# Fitting an antibody to the biofilm growth-associated repressor

The surface we are looking at belongs to the biofilm growth-associated repressor. It runs across helices, loops and strands, mixing nonpolar side chains with charged ones, and our binder, an antibody Fv, lay across it.

Target sequence: MVNEMRDDTRPHMTREDMEKRANEVANLLKTLSHPVRLMLVCTLVEGEFSVGELEQQIGIGQPTLSQQLGVLRESGIVETRRNIKQIFYRLTEAKAAQLVNALYTIFCAQEKQA

Starting antibody: VH: QVQLQQSGPRLVRPSQTLSLTCAISGDSVDNVLSRWSWIRQSPSRGLEWLGRTFYTRGWRNDYAVSVKSRITVNPDTSRNQFTLQLNSVTPEDTALYYCARSRVIEGPGTFDYWGQGTLVTVSS VL: QSALTQPASVSGSPGQSITISCTGTSSDVGKLRPVSWYQQHPDKAPKVLLYDDSKRASGVSSRFSGSKSGNTASLTISGLQAEDQADYHCSSYTKDMVAVFGGGTKLTVL

This is the structural model for those sequences.
Amino acid sequence: MVNEMRDDTRPHMTREDMEKRANEVANLLKTLSHPVRLMLVCTLVEGEFSVGELEQQIGIGQPTLSQQLGVLRESGIVETRRNIKQIFYRLTEAKAAQLVNALYTIFCAQEKQA
Amino acid sequence: QVQLQQSGPRLVRPSQTLSLTCAISGDSVDNVLSRWSWIRQSPSRGLEWLGRTFYTRGWRNDYAVSVKSRITVNPDTSRNQFTLQLNSVTPEDTALYYCARSRVIEGPGTFDYWGQGTLVTVSS
Amino acid sequence: QSALTQPASVSGSPGQSITISCTGTSSDVGKLRPVSWYQQHPDKAPKVLLYDDSKRASGVSSRFSGSKSGNTASLTISGLQAEDQADYHCSSYTKDMVAVFGGGTKLTVL
Repeated sequence: MVNEMRDDTRPHMTREDMEKRANEVANLLKTLSHPVRLMLVCTLVEGEFSVGELEQQIGIGQPTLSQQLGVLRESGIVETRRNIKQIFYRLTEAKAAQLVNALYTIFCAQEKQA
Repeated sequence: QVQLQQSGPRLVRPSQTLSLTCAISGDSVDNVLSRWSWIRQSPSRGLEWLGRTFYTRGWRNDYAVSVKSRITVNPDTSRNQFTLQLNSVTPEDTALYYCARSRVIEGPGTFDYWGQGTLVTVSS
Repeated sequence: QSALTQPASVSGSPGQSITISCTGTSSDVGKLRPVSWYQQHPDKAPKVLLYDDSKRASGVSSRFSGSKSGNTASLTISGLQAEDQADYHCSSYTKDMVAVFGGGTKLTVL
């Protein structure tokens, strides 16, 4: 491919860098492309929750809740902590939280007040 | 690099309102991953968490039960800061006051950046 | 009364290892929730050392390690150095409190 003459002050990525970045974004979007998983990430941005607390907060029961939490855990978006007989979930992937907040702002926003 | 810079009066009379400000650089007060707290320290009580403000799907506040009736923590996005107001102070409110950041990823009780501290004396 | 109990003081000589304990008094779930540890030198703000029981904060020496067994968390400082002389605080949270702190432990390096 012949490179065109361009303004040297413009940042650009190599094709390999762009492809790697696109794959990362596509995988994250695929993982978040489920209504229950979107609601779970929105809720987990607020803090750590037990399975029972998540069920109460978003109104989704078993077995669907655990199945969708499993998808998030296997993709590295959440992790678990066991406390006796309870399992708690917490976000570990900042980009998932940021993306879901941006989507909320686009589709559901109340104006930020401060 | 995150920095928290505190300001505010160091002497407050009993029954008045203690007001402190924490200015943030290197992060945003409305960052969805960040939680913004006030913590105080005294010889008799050690470190004591007072309250926090944060933004997710709207502004939220959490306050310690011991001060809930008297405390307000407000964000200011235009100045990238947050404030503490503690009403009706008594000499028991004399302490070294800190602002601090925690992040949702590390958990609610993990404060990774702290302000420099402001010693507030409540005295006639 | 604090929900977390620490010894008031500990001491050690340079090169030794010392351990500071943090024991939960809350029983809302029967075991101590995740613990963080802070170092505080005189006239300075606390600085986070460990979080999530044993994870080191960025830039913290591997001489600092953490563990938890049952309702007691432990901070271990190996290869003790003079600059380790400071106050050490543990923290956790409860159902109703975003953060609770132990009473603090003064470490003296002899």

All structures and all shifts in binding were computed, and none was checked by experiment. H: and L: mark the antibody's heavy and light chains, unprefixed residues belong to the target, and numbering runs sequentially along each chain. Every round was compared with the baseline, the best design up to that point.

## Round 1: H:R60→Y

Owing to H:R60→Y, the modelled complex weakened. This CDR-H2 arginine had formed a salt bridge with E46, which neutral tyrosine cannot do. That was the likely cost, although the variant could not be placed reliably on the target.

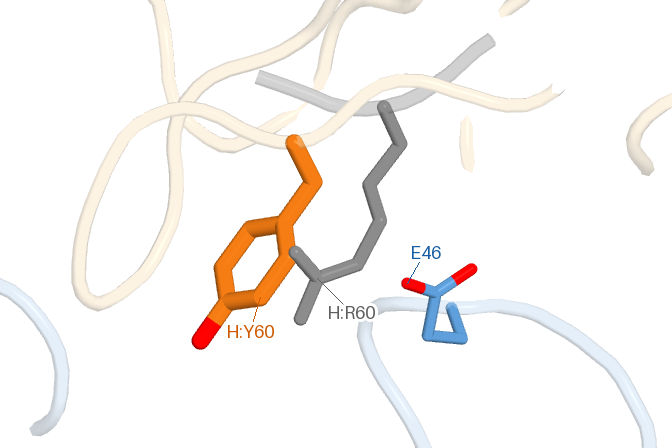
H:R60→Y beside E46, with the old side chain gray, the new one orange and the target blue. These views use one predicted model apiece and draw its polar contacts as dashes; the description keeps to bonds found in a majority of the models.

## Round 2: L:Y93→N

The L:Y93→N variant looked, in prediction, neither better nor worse than the baseline, which stayed. The CDR-L3 tyrosine had hydrogen-bonded to E48, while the shorter asparagine found no lasting partner. Apparently that bond contributed little here.

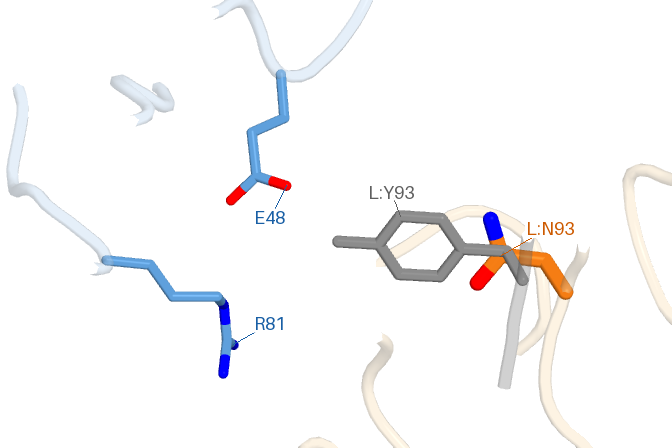
L:Y93→N with E48 and R81.

## Round 3: H:Y55→W

If H:Y55→W was made, the prediction went, the antibody would bind equally well. Either ring at this CDR-H2 position rested against K112. Elsewhere, H:I105 lost a backbone hydrogen bond to R90 and L:K31 left I84, with no evident net cost. The tyrosine was retained.

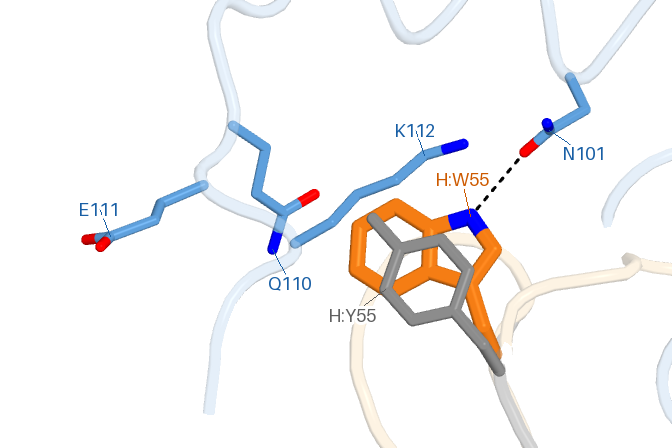
H:Y55→W with N101, Q110, E111 and K112.

## Round 4: L:K31→D/L:L32→Y

Adding L:K31→D/L:L32→Y was predicted to tighten binding, and both mutations entered the baseline. In CDR-L1, the lysine had leaned on I84, whereas the aspartate held no steady contact. Next door the reverse happened: leucine had been unengaged, but tyrosine packed against N83 and made a backbone hydrogen bond to R81. That new foothold plausibly helped, but the mutations came together, so neither could take the credit alone.

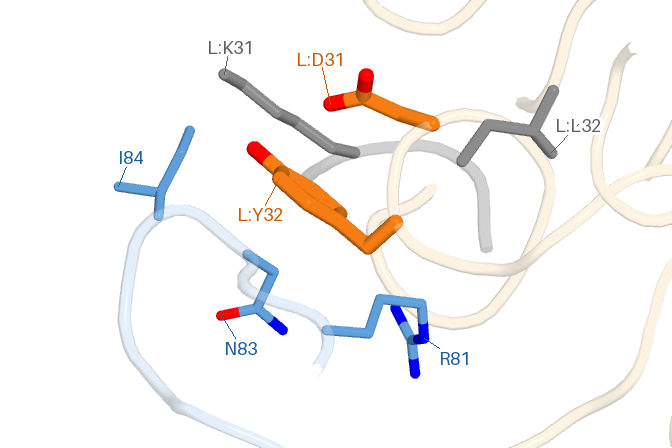
L:K31→D/L:L32→Y with R81, N83 and I84.

## Round 5: H:R57→L

With H:R57→L, the computed complex strengthened, and the mutation was carried forward. The CDR-H2 arginine had touched C42 and Y104 and formed a salt bridge with E46. Leucine gave up the bridge but nestled among C42, V45, N101 and Y104, with backbone hydrogen bonds to N101 and Y104. H:Y55 also gained a hydrogen bond to T105. Leucine's particular shape seemed to seat the loop against these helices well enough to outweigh the lost charge pair.

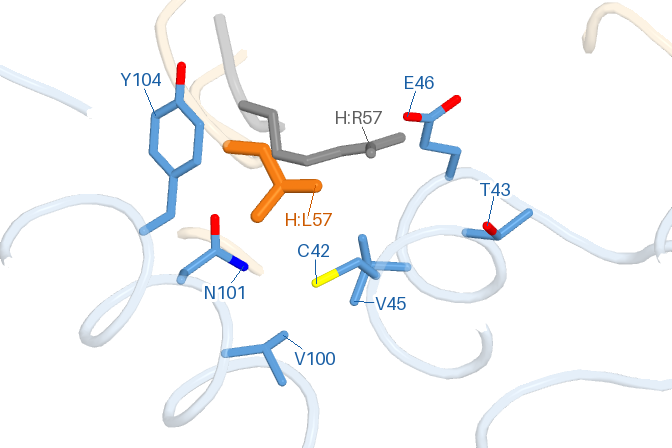
H:R57→L with C42, V45, E46, N101 and Y104.

## Round 6: H:L33→V/L:R33→E

The H:L33→V/L:R33→E variant looked like a far worse binder in the model and was dropped. In CDR-H1, valine touched A94 just as leucine had. In CDR-L1, arginine's salt bridge with E53 vanished, and glutamate only grazed R81. H:L57 also lost part of its hold on N101 and Y104. The charge reversal was the natural suspect, but this round could not separate the two mutations.

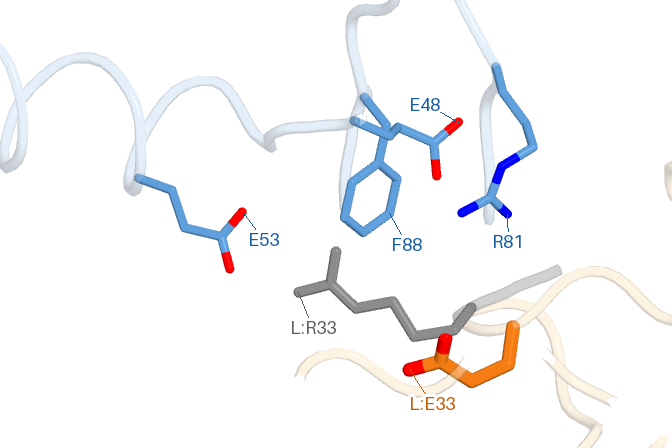
L:R33→E with E48, E53, R81 and F88.

## Round 7: H:L57→I

If H:L57→I was made, the antibody was expected to bind far worse. Isoleucine kept C42 and Y104 but lost the packing on V45 and N101, along with the backbone hydrogen bonds. These side chains are the same size and similarly nonpolar, but isoleucine branches right beside the backbone, which probably kept the loop from settling. Leucine stayed.

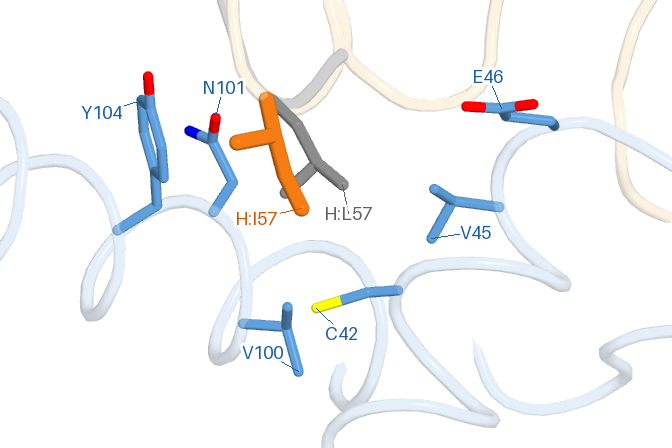
H:L57→I with C42, V45, N101 and Y104.

## Round 8: H:V104→W

Introducing H:V104→W made predicted binding weaker. This CDR-H3 valine had sat against V45, which the much larger tryptophan merely brushed. The spot presumably suited a compact side chain, and valine remained.

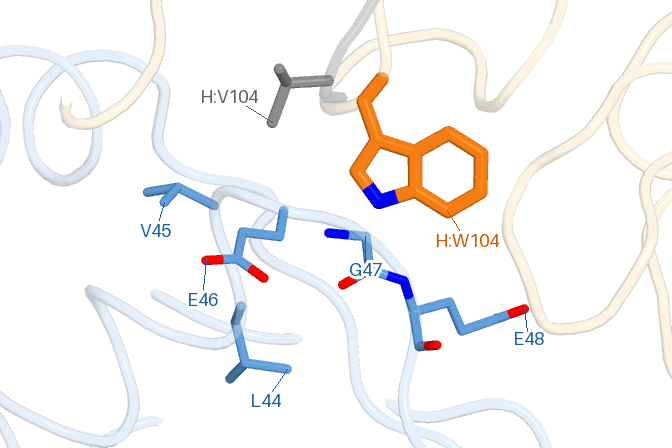
H:V104→W beside the stretch from L44 to E48.

## Round 9: H:R60→Y

Owing to H:R60→Y, now made on the updated baseline, the predicted complex weakened sharply. Arginine had again been paired with E46, and again the variant had no trustworthy placement. Loss of the salt bridge therefore remained a reasonable but unproven explanation.

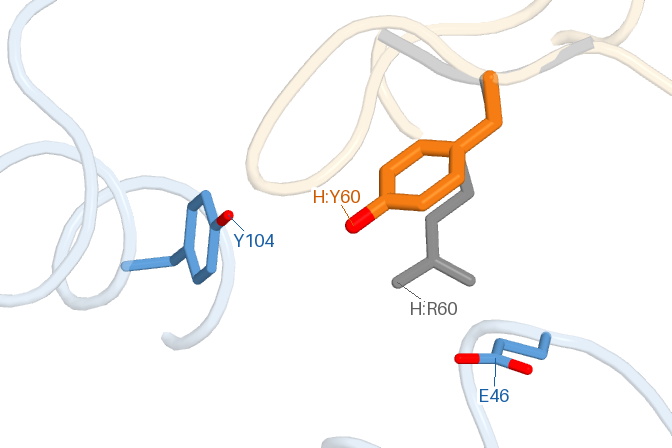
H:R60→Y with E46 and Y104, the variant laid onto the earlier design's pose.

## Round 10: H:V32→Q

The H:V32→Q variant was computed to be a much poorer binder than the baseline. In CDR-H1, valine had lain against both Q98 and N101, while glutamine kept only N101. A longer, flexible, polar chain was probably a poor substitute for a small nonpolar one against this helix.

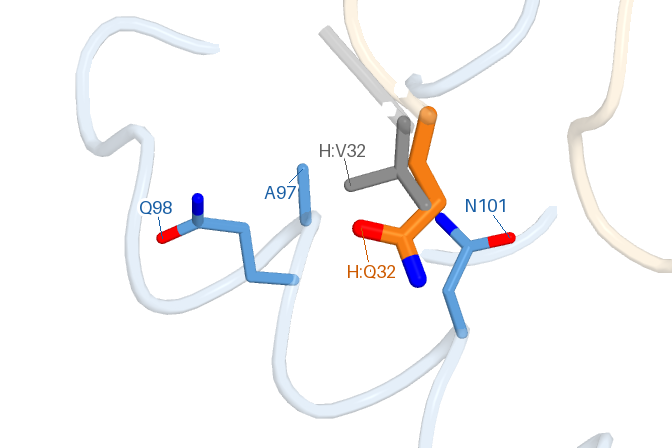
H:V32→Q with A97, Q98 and N101.

## Round 11: L:Y32→F

If the antibody carried L:Y32→F, the model indicated, it would bind worse. Phenylalanine preserved the backbone hydrogen bond to R81 and the packing on N83 and F88, but lost the contact tyrosine made with K85 in this baseline. The two differ only by a hydroxyl, which may have extended the ring's reach toward that lysine.

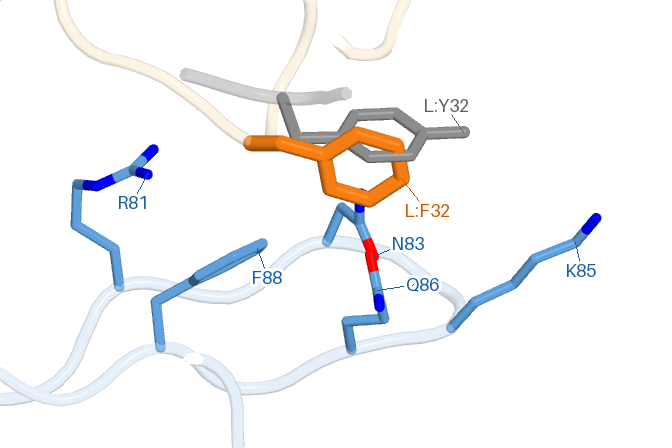
L:Y32→F with R81, N83, K85 and F88.

## Round 12: H:T56→F

Adding H:T56→F made computed binding tighter, and it joined the baseline. Threonine in CDR-H2 had reached only V45, whereas phenylalanine spanned C42, V45, A97 and N101. In the light chain, L:R33 and L:P34 gained contacts with E48. The broad ring seemed to cover the helical surface well enough to repay some losses: H:R35 and H:L57 let go of V45, and H:Y55 of T105.

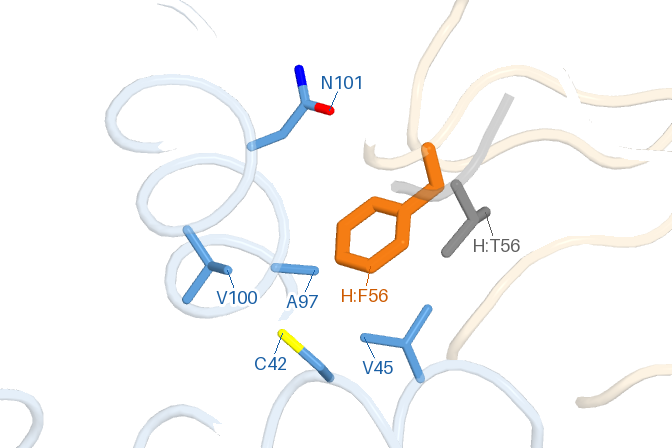
H:T56→F with C42, V45, A97, V100 and N101.

## Round 13: H:I105→L

After H:I105→L, the modelled complex held about as well as before. Both side chains at this CDR-H3 position packed against L91, T92 and A94, suggesting that branching mattered less here than at H:L57. The baseline kept isoleucine.

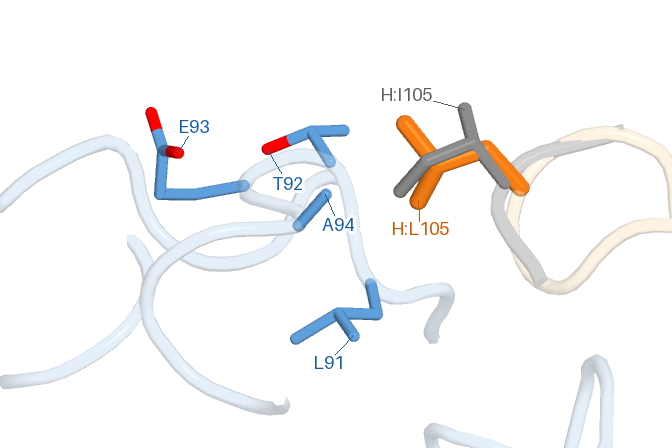
H:I105→L with L91, T92, E93 and A94.

## Round 14: H:F56→V

The H:F56→V variant came out as a far worse predicted binder. Like the earlier threonine, valine reached only V45, and neighbouring H:L57 lost V100 and N101. H:R35 regained its hydrogen bond to the V45 backbone, evidently too little to compensate. Being nonpolar seemed insufficient without the ring's reach.

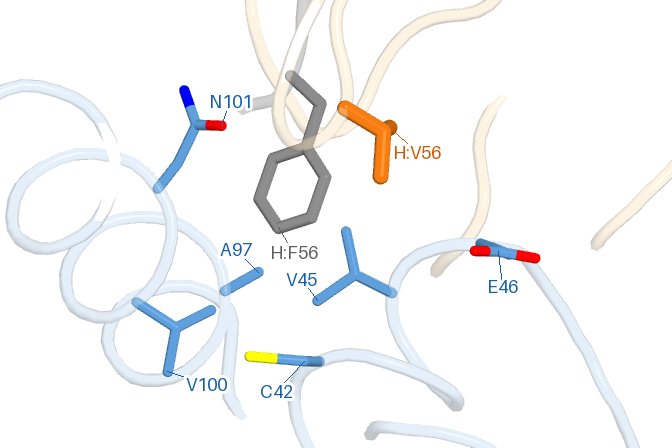
H:F56→V with C42, V45, A97, V100 and N101.

## Round 15: H:P108→G

If H:P108→G was made, binding was expected to suffer. The CDR-H3 proline had only skimmed E46 and G47, and glycine made no stable contact, so the contacts explained little. Perhaps proline's rigidity had helped hold the loop in shape.

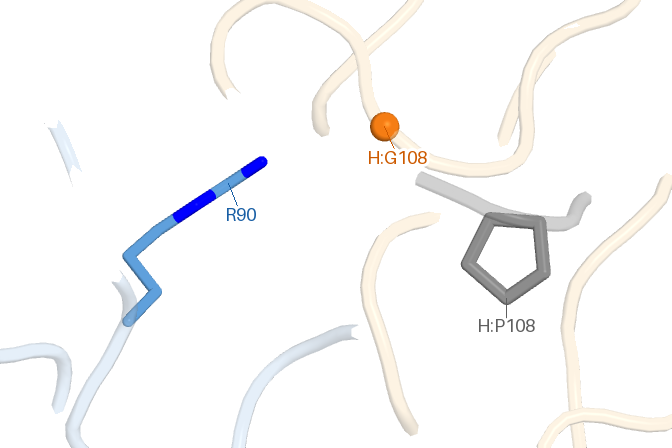
H:P108→G with R90, the old binder laid onto the new pose.

## Round 16: L:R33→E

Introducing L:R33→E alone made predicted binding far weaker. Arginine had formed a salt bridge with E53 and a hydrogen bond to the E48 backbone. Glutamate kept neither, and was probably repelled by these acidic residues. L:P34 and L:Y93 also lost contacts with E48, and L:M97 with G47. The reversal could thus have accounted for round 6, though the effect of H:L33→V stayed unknown.

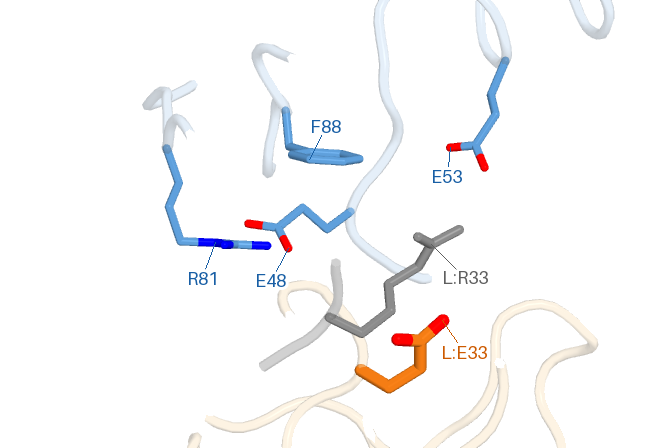
L:R33→E with E48, E53, R81 and F88.

## What this target wanted

The best design was the baseline from round 12, carrying H:T56→F/H:R57→L/L:K31→D/L:L32→Y. It was predicted to bind far better than the start, and its interface was modelled with confidence.

Final antibody: VH: QVQLQQSGPRLVRPSQTLSLTCAISGDSVDNVLSRWSWIRQSPSRGLEWLGRTFYFLGWRNDYAVSVKSRITVNPDTSRNQFTLQLNSVTPEDTALYYCARSRVIEGPGTFDYWGQGTLVTVSS VL: QSALTQPASVSGSPGQSITISCTGTSSDVGDYRPVSWYQQHPDKAPKVLLYDDSKRASGVSSRFSGSKSGNTASLTISGLQAEDQADYHCSSYTKDMVAVFGGGTKLTVL

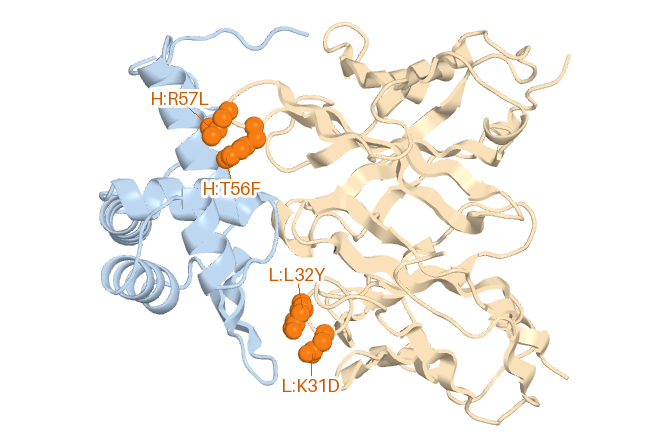
The whole final complex, with the target pale blue, the binder pale orange and side chains that differ from the start as orange spheres.

So what should we take away? On the helices around C42, V45, N101 and Y104, the predictions favored nonpolar side chains of specific shape: a broad ring at H:F56, leucine at H:L57, and compact valines at H:V32 and H:V104. Against L91, T92 and A94, H:I105 was more forgiving, accepting leucine too.

Around that patch, they favored polar partners: a positive L:R33 facing E48 and E53, and L:Y32, hydroxyl included, near R81, N83 and F88. They also preferred H:R60 to tyrosine, although its earlier salt bridge with E46 was not among the final contacts.

What they disfavored was an acid facing E53, a short side chain in place of H:F56, isoleucine for H:L57, glutamine or tryptophan at those respective valines, and glycine for H:P108.